The target was an Lrp/AsnC family transcriptional regulator from Eubacteriales.

Target sequence: MRETILTFIEKNSKIDLQELSIILGVDEAVIANEVAQMEKERVICGYHTLINWDKTSTEKVTALIEVKVTPQRGQGFDKIAERIYNYPEVRAVYLISGGYDLLVTLEEKNLRDVSMFVTEKLSTLDAVLSTATHFVLKKYKDHGTVMLPKNTSDERMLVTP

Starting minibinder sequence: GLAAILKKYEKLLREWKKKLRRYEKKGLDAAKYDFLVEMVEAALKTLRRHVANGEDTADLQRRLMKFLRKAEAQLNAVGAELDADEAALNQ

Co-folded model of the target and the binder:
């Protein structure tokens, strides 16, 4: 039951409990309790809205920053990752394979603020050896959702999950 | 009753799954259509259990029909948009 609920909620967090009740053949109260329990257990870590800021008057810049880190004795990557993800402008931190250790996703209001974050907050950390910054020029698809607008695509998103 | 509803929508589900496979083969963005197909498929699995257990009430029929009619309307609307997108690929 948990995995089926998660499958539907992941694709549409607005799916209502009445629809899930029909789909699963289980009372709404049972489903509501299971979702609440998964939230407490951090199986569901949170809810997020995907916004195409290009269709608004608000300016947003997304940057992907590759970070090379020297491990601290007895700390590994977890301590430096925590230091980085506690900055509110940081949207994601991943431990990755390859020539860099962490991939950091940043959202700021402009390119200058991205550059200032890298120079003042990221590169100043003792464990950070080098960075490589990539500005996102266009978002085609994000978290399984096509972001490029056609009027019909936008209308389909509003009608279905 | 529920058995009649099940028979109707099992036939429609097979047709919708065939369309979904076609859309995916053409490289169209069928994610919304796929989600609706998954919803109906899961609901029909549950409906089969209700029929097998003799759990057929007027309230259950009403709630299931409301759900299935809404999903059908959404599948038809999304399918029409995908059919138009498919036609545009031939230009």
């Amino acid at each position: 039951m948990r995995e089926t609920i998660l499958t539907f909620i992941e694709k549409n967090s607005k799916i209502d409990l009445q629809e899930l009740s029909i789909i699963l053949g289980v009372d709404e109260a049972v489903i509501a309790n299971e979702v609440a329990q998964m939230e407490k257990e951090r199986v569901i870590c949170g809810y997020h809205t995907l916004i195409n800021w290009d269709k608004t008057s608000t300016e947003k810049v997304t940057a992907l920053i590759e970070v090379k880190v020297t491990p601290q004795r007895g700390q590994g990557f977890d301590k430096i990752a925590e230091r980085i993800y506690n900055y509110p402008e940081v949207r994601a931190v991943y431990l990755i394979s390859g020539g860099y250790d962490l991939l950091v996703t940043l959202e700021e209001k402009n390119l200058r603020d991205v550059s200032m974050f890298v120079t003042e907050k990221l590169s100043t950390l003792d464990a950070v050896l080098s960075t490589a910054t990539h500005f996102v020029l266009k978002k085609y698809k994000d978290h399984g959702t096509v972001m490029l607008p056609k009027n019909t695509s936008d209308e389909r998103m509003l009608v279905t999950p | 009753g529920l058995a009649a509803i099940l028979k109707k929508y099992e036939k429609l589900l097979r047709e919708w799954k065939k369309k979904l496979r076609r859309y995916e083969k053409k490289g169209l963005d069928a994610a919304k259509y796929d989600f609706l197909v998954e919803m109906v498929e899961a609901a029909l699995k549950t409906l089969r259990r209700h029929v097998a257990n003799g759990e057929d009430t007027a309230d259950l029929q009403r709630r299931l029909m409301k759900f299935l009619r809404k999903a059908e309307a959404q599948l038809n609307a999304v399918g029409a948009e995908l059919d138009a997108d498919e036609a545009a690929l031939n230009q």

Every structure and every shift in binding here came from computation, and none was measured.

## Mutant 1: Lys32→Glu

Adding Lys32→Glu to the binder was predicted to make no difference to binding. Neither side chain made a lasting contact with the target from this spot in helix 2, which may be why reversing the charge mattered so little. The binder's Leu64 did settle against the target's Ile22, but the starting design remained our baseline.

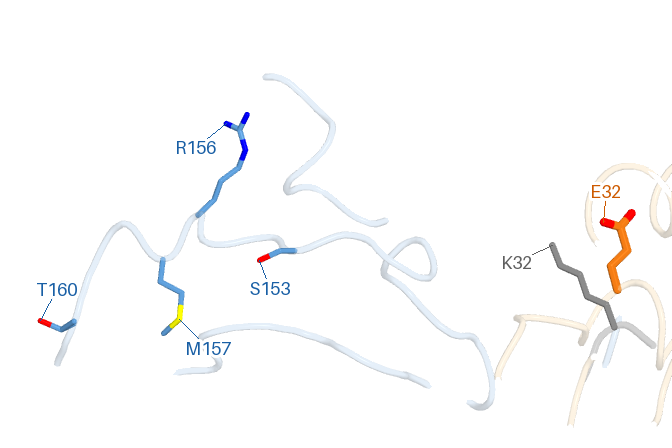
Lys32→Glu, with the old side chain in gray, the new one in orange, and the target's Ser153, Arg156, Met157 and Thr160 in blue. Each close-up shows one of several predicted models, with close polar atoms joined by dashes; the text goes by what most predictions agree on, which may be fewer bonds.

## Mutant 2: Glu81→Arg

In the modelled complex, Glu81→Arg was an affinity-neutral change. This charge reversal sat in helix 3, and again neither residue engaged the target consistently. The baseline stood.

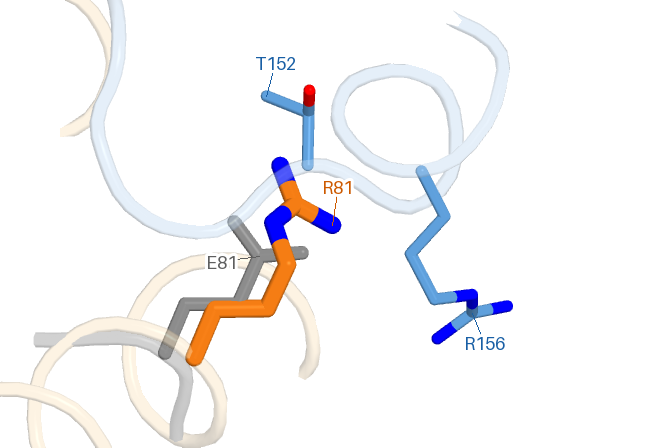
Glu81→Arg, shown with the target's Thr152 and Arg156.

## Mutant 3: Asp29→Leu and Lys32→Leu

The mutant carrying Asp29→Leu and Lys32→Leu was expected to bind far less strongly, and it was dropped. Asp29, in a binder loop, had rested against the target's Val146, while Lys32 had no regular partner. With both leucines, the binder could not be placed reliably on the target. Since position 32 had tolerated glutamate, we might suspect the loop mutation, but neither leucine was tested alone.

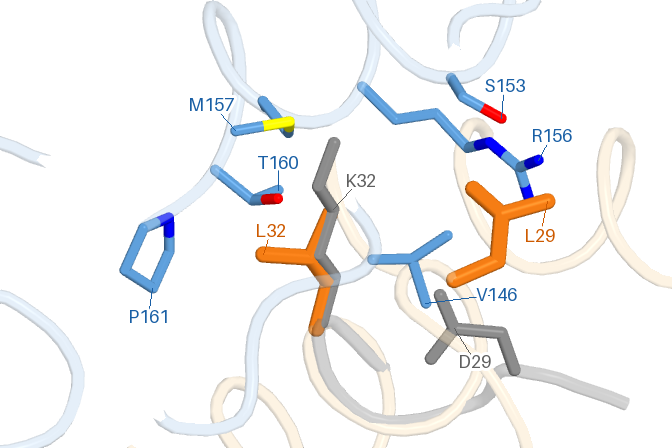
Asp29→Leu and Lys32→Leu, overlaid on the baseline pose, with target residues including Val146, Arg156 and Met157.

## Mutant 4: Thr46→Phe and Phe67→Gly

Introducing Thr46→Phe and Phe67→Gly was predicted to make binding much weaker. In the baseline, Thr46 in helix 2 hydrogen-bonded to the backbone of the target's Ile23, and Phe67 in helix 3 lay across the target's Glu19, Ile22 and Ile23. One mutation removed the hydroxyl and the other the ring, and no convincing arrangement of the complex emerged. Either could have been responsible, and neither was kept.

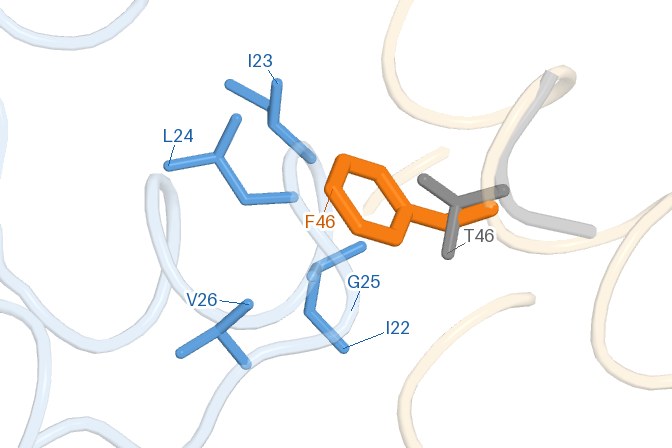
Thr46→Phe, overlaid on the baseline pose, with the target's Ile22 through Val26.

## Mutant 5: Leu64→Ile and Phe67→Asp

For the computed complex, Leu64→Ile with Phe67→Asp was a strongly affinity-reducing change, so the baseline stayed. Leu64, also in helix 3, had only grazed the target's Ile22. Aspartate would put a negative charge where the ring had met the target's Glu19 and isoleucines, plausibly a poor match. That remained an inference, since the mutations came together and the mutant's placement was uncertain.

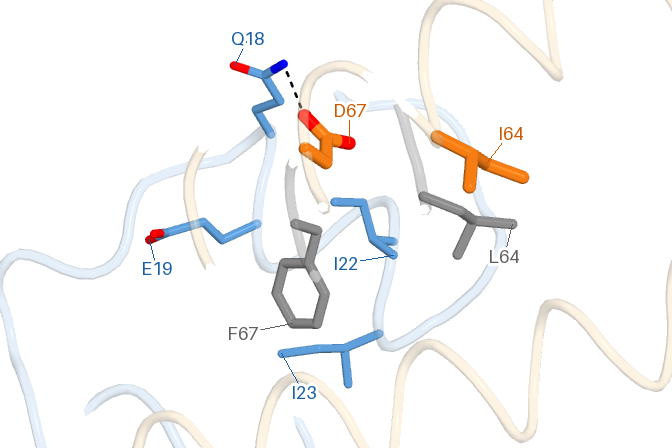
Leu64→Ile and Phe67→Asp, with the target's Gln18, Glu19, Ile22 and Ile23.

## Mutant 6: Ala43→Trp and Lys70→His

With Ala43→Trp and Lys70→His, the design was expected to bind far less strongly. Ala43 in helix 2 had just brushed the target's Ile22 and Ile23, and Lys70 in helix 3 had formed a salt bridge with the target's Glu19. Tryptophan may have been too bulky, and histidine, shorter and mostly uncharged, would struggle to keep that bridge. There was no trustworthy structure to check either idea against, and both mutations were discarded.

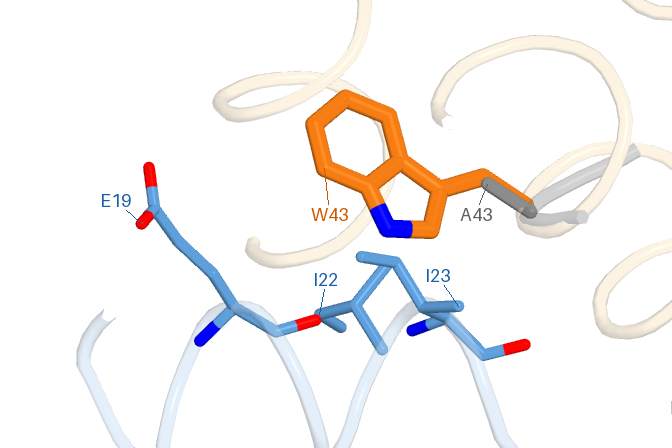
Ala43→Trp, overlaid on the baseline pose, with the target's Glu19, Ile22 and Ile23.

## Mutant 7: Thr46→Lys

Putting Thr46→Lys into the binder made predicted binding much weaker. Here a single mutation was enough to leave the binder without a well-defined position on the target. A short side chain bonded to the backbone of the target's Ile23 apparently suited this spot better than a long, charged one. Threonine stayed.

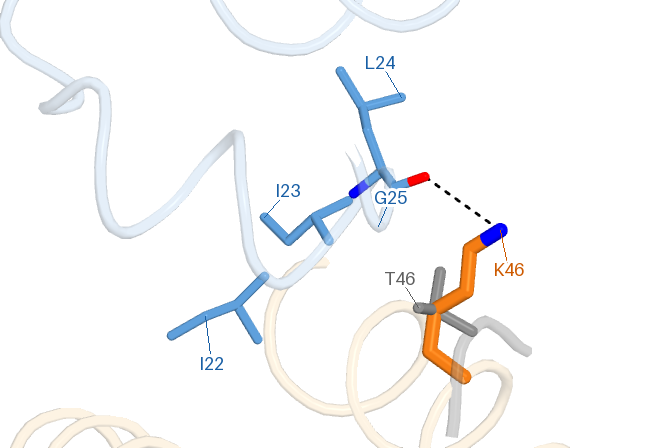
Thr46→Lys, with the target's Ile22, Ile23, Leu24 and Gly25.

## Mutant 8: Glu38→Arg

In the modelled complex, Glu38→Arg was roughly affinity-neutral, and it was not adopted. Glu38, in helix 2, had made a salt bridge with the target's Lys11, whereas arginine merely skimmed the target's Phe8. You might have expected a penalty, but salt bridges near water often contribute little overall, and perhaps this was such a case.

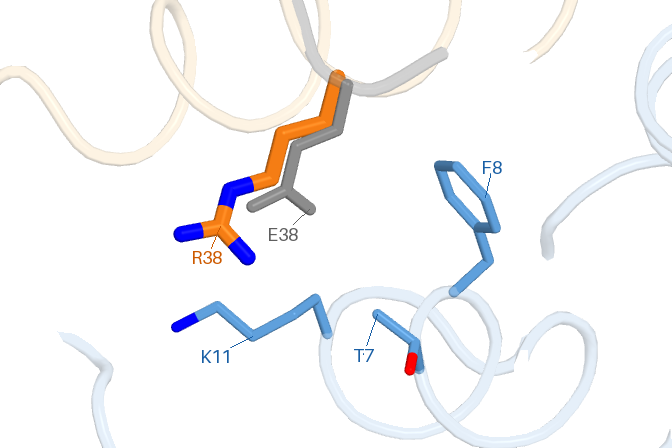
Glu38→Arg, with the target's Thr7, Phe8 and Lys11.

## Mutant 9: Glu38→Ile

The Glu38→Ile mutant was predicted to bind about as strongly as the baseline. Isoleucine traded the salt bridge for nonpolar contact with the target's Phe8. Elsewhere, the binder's Thr46 and Leu64 picked up the target's Leu24 and Ile22 respectively, while its Phe67 let go of Ile22. These shifts may have cancelled out, and the baseline was unchanged.

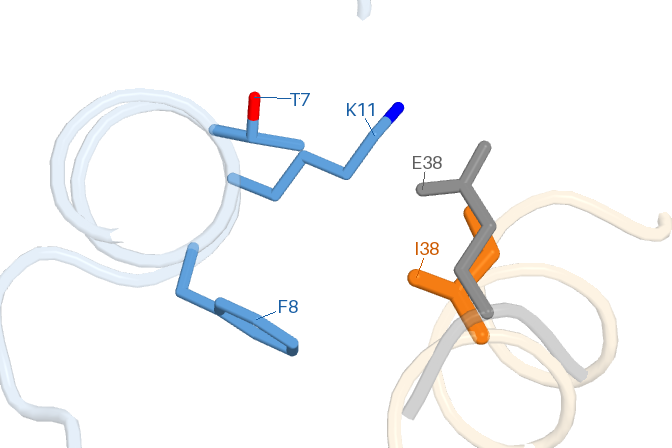
Glu38→Ile, with the target's Thr7, Phe8 and Lys11.

## Mutant 10: Glu38→Met

Adding Glu38→Met was expected to make binding tighter, and this mutant became the baseline. In place of the salt bridge, methionine lay along the target's Thr7, Phe8 and Lys11. The binder's Thr46 also gained packing and a backbone hydrogen bond with the target's Leu24, though its Phe67 lost the target's Ile22.

So why methionine, when isoleucine had not helped? Being nonpolar did not seem sufficient, and arginine suggested that length was not either. A flexible, unbranched, uncharged chain may have followed this surface best.

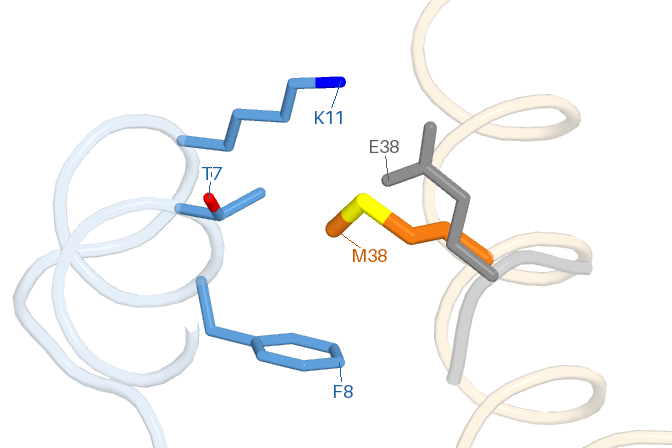
Glu38→Met, with the target's Thr7, Phe8 and Lys11.

## Mutant 11: Ala71→Lys

For the computed complex, Ala71→Lys was an affinity-enhancing change, and it joined Met38 in the baseline. Alanine, in helix 3, had no stable contact, but lysine reached the target's Glu19 and formed a salt bridge, a likely source of the gain. Meanwhile, the binder's Met39 gained contact with the target's Ile15 and Glu19, and its Phe67 recovered Ile22. In exchange, the binder's Thr46 lost its hold on the target's Leu24, and its Arg63 left Ile22.

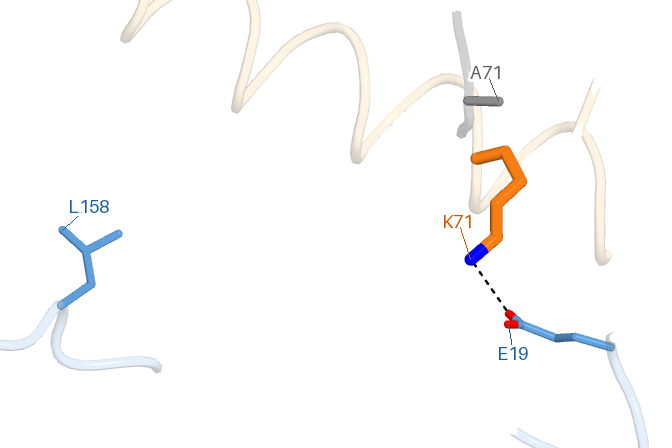
Ala71→Lys, with the target's Glu19 and Leu158.

## Mutant 12: Ala42→Gly and Leu64→Phe

The mutant combining Ala42→Gly and Leu64→Phe was predicted to bind more strongly, and both mutations entered the baseline. Ala42 in helix 2 had leaned on the target's Phe8, whereas glycine only brushed the target's Ile23. Leu64 by now sat against the target's Ile22, as did the phenylalanine replacing it. The binder's Asp29 and Arg63 regained the target's Val146 and Ile22 respectively, while its Arg49 lost a hydrogen bond to the target's Leu24 backbone.

Perhaps the larger ring covered Ile22 better, or glycine let the helix settle differently. We could not credit either mutation separately.

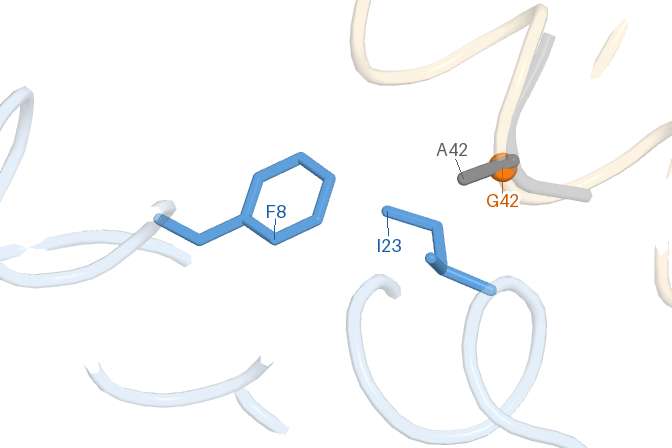
Ala42→Gly, with the target's Phe8 and Ile23.

## Mutant 13: Glu81→Arg

Adding Glu81→Arg to this newer baseline left predicted binding about the same. As before, neither residue held on to the target. The binder's Asp29 slipped off the target's Val146 at no evident cost, and the mutation was left out.

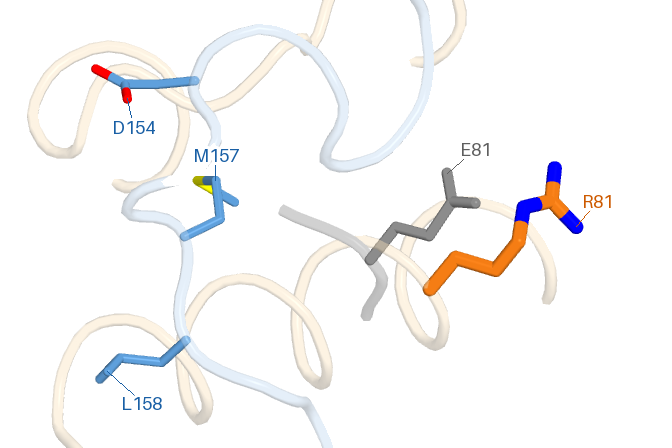
Glu81→Arg, with the target's Asp154, Met157 and Leu158.

## Mutant 14: Phe67→Ile

In the modelled complex, Phe67→Ile reduced affinity sharply, and it was rejected. Isoleucine still met the target's Glu19 and Ile23 but missed Ile22. The binder's Met39 also lost Glu19, and its Arg63 lost Ile22. The smaller, branched side chain was hydrophobic too, but it apparently could not span the patch that the ring had covered.

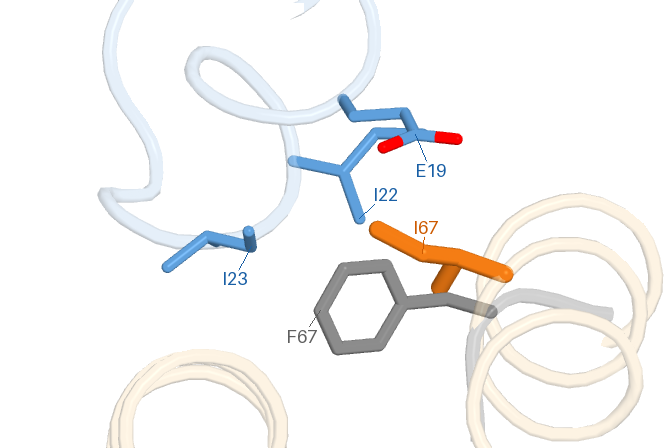
Phe67→Ile, with the target's Glu19, Ile22 and Ile23.

## Mutant 15: Phe67→Gln

The Phe67→Gln mutant was expected to bind far less strongly. Glutamine kept the target's Ile22 but gave up Glu19 and Ile23. The binder shifted, its Lys70 forming a salt bridge with the target's Asp16 and its Ala43 leaving Ile23. A polar amide was presumably a poor substitute for a broad nonpolar face, and phenylalanine stayed.

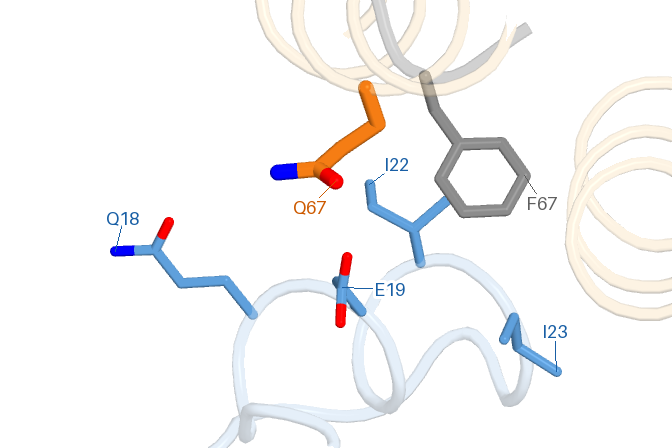
Phe67→Gln, with the target's Gln18, Glu19, Ile22 and Ile23.

## What the predictions favored

The best design overall carried Glu38→Met, Ala42→Gly, Leu64→Phe and Ala71→Lys. Its predicted binding was far better than the starting design's, and its interface was modelled with confidence.

Final sequence: GLAAILKKYEKLLREWKKKLRRYEKKGLDAAKYDFLVMMVEGALKTLRRHVANGEDTADLQRRFMKFLRKKEAQLNAVGAELDADEAALNQ

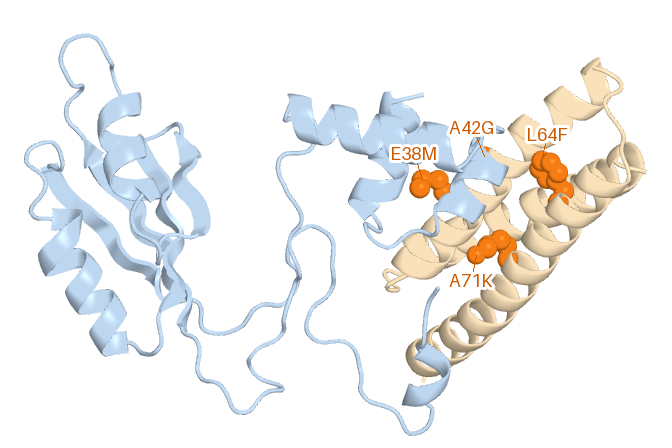
The whole final complex, with the target in pale blue, the binder in pale orange, and side chains that differ from the start as orange spheres.

So what did this target want? Around its Phe8, the predictions favored nonpolar side chains from binder helix 2: Phe35, Met39 and a flexible methionine at 38. Around its Ile22 and Ile23, they favored the binder's aromatic Phe67 and short, hydrogen-bonding Thr46, with Ala43, Arg63 and Phe64 alongside. Phe64 and Gly42 were supported only as a pair. Opposite the target's Glu19, they favored long, positive side chains, supplied by Lys70 and Lys71.

The clearest things to avoid were a smaller or polar replacement for the binder's Phe67 and a lysine at 46. Tryptophan at 43 with histidine at 70, and leucines at 29 and 32, were also disfavored, though tested only as pairs. Reversing charges at 32 or 81, which had no steady partner on the target, brought no predicted benefit.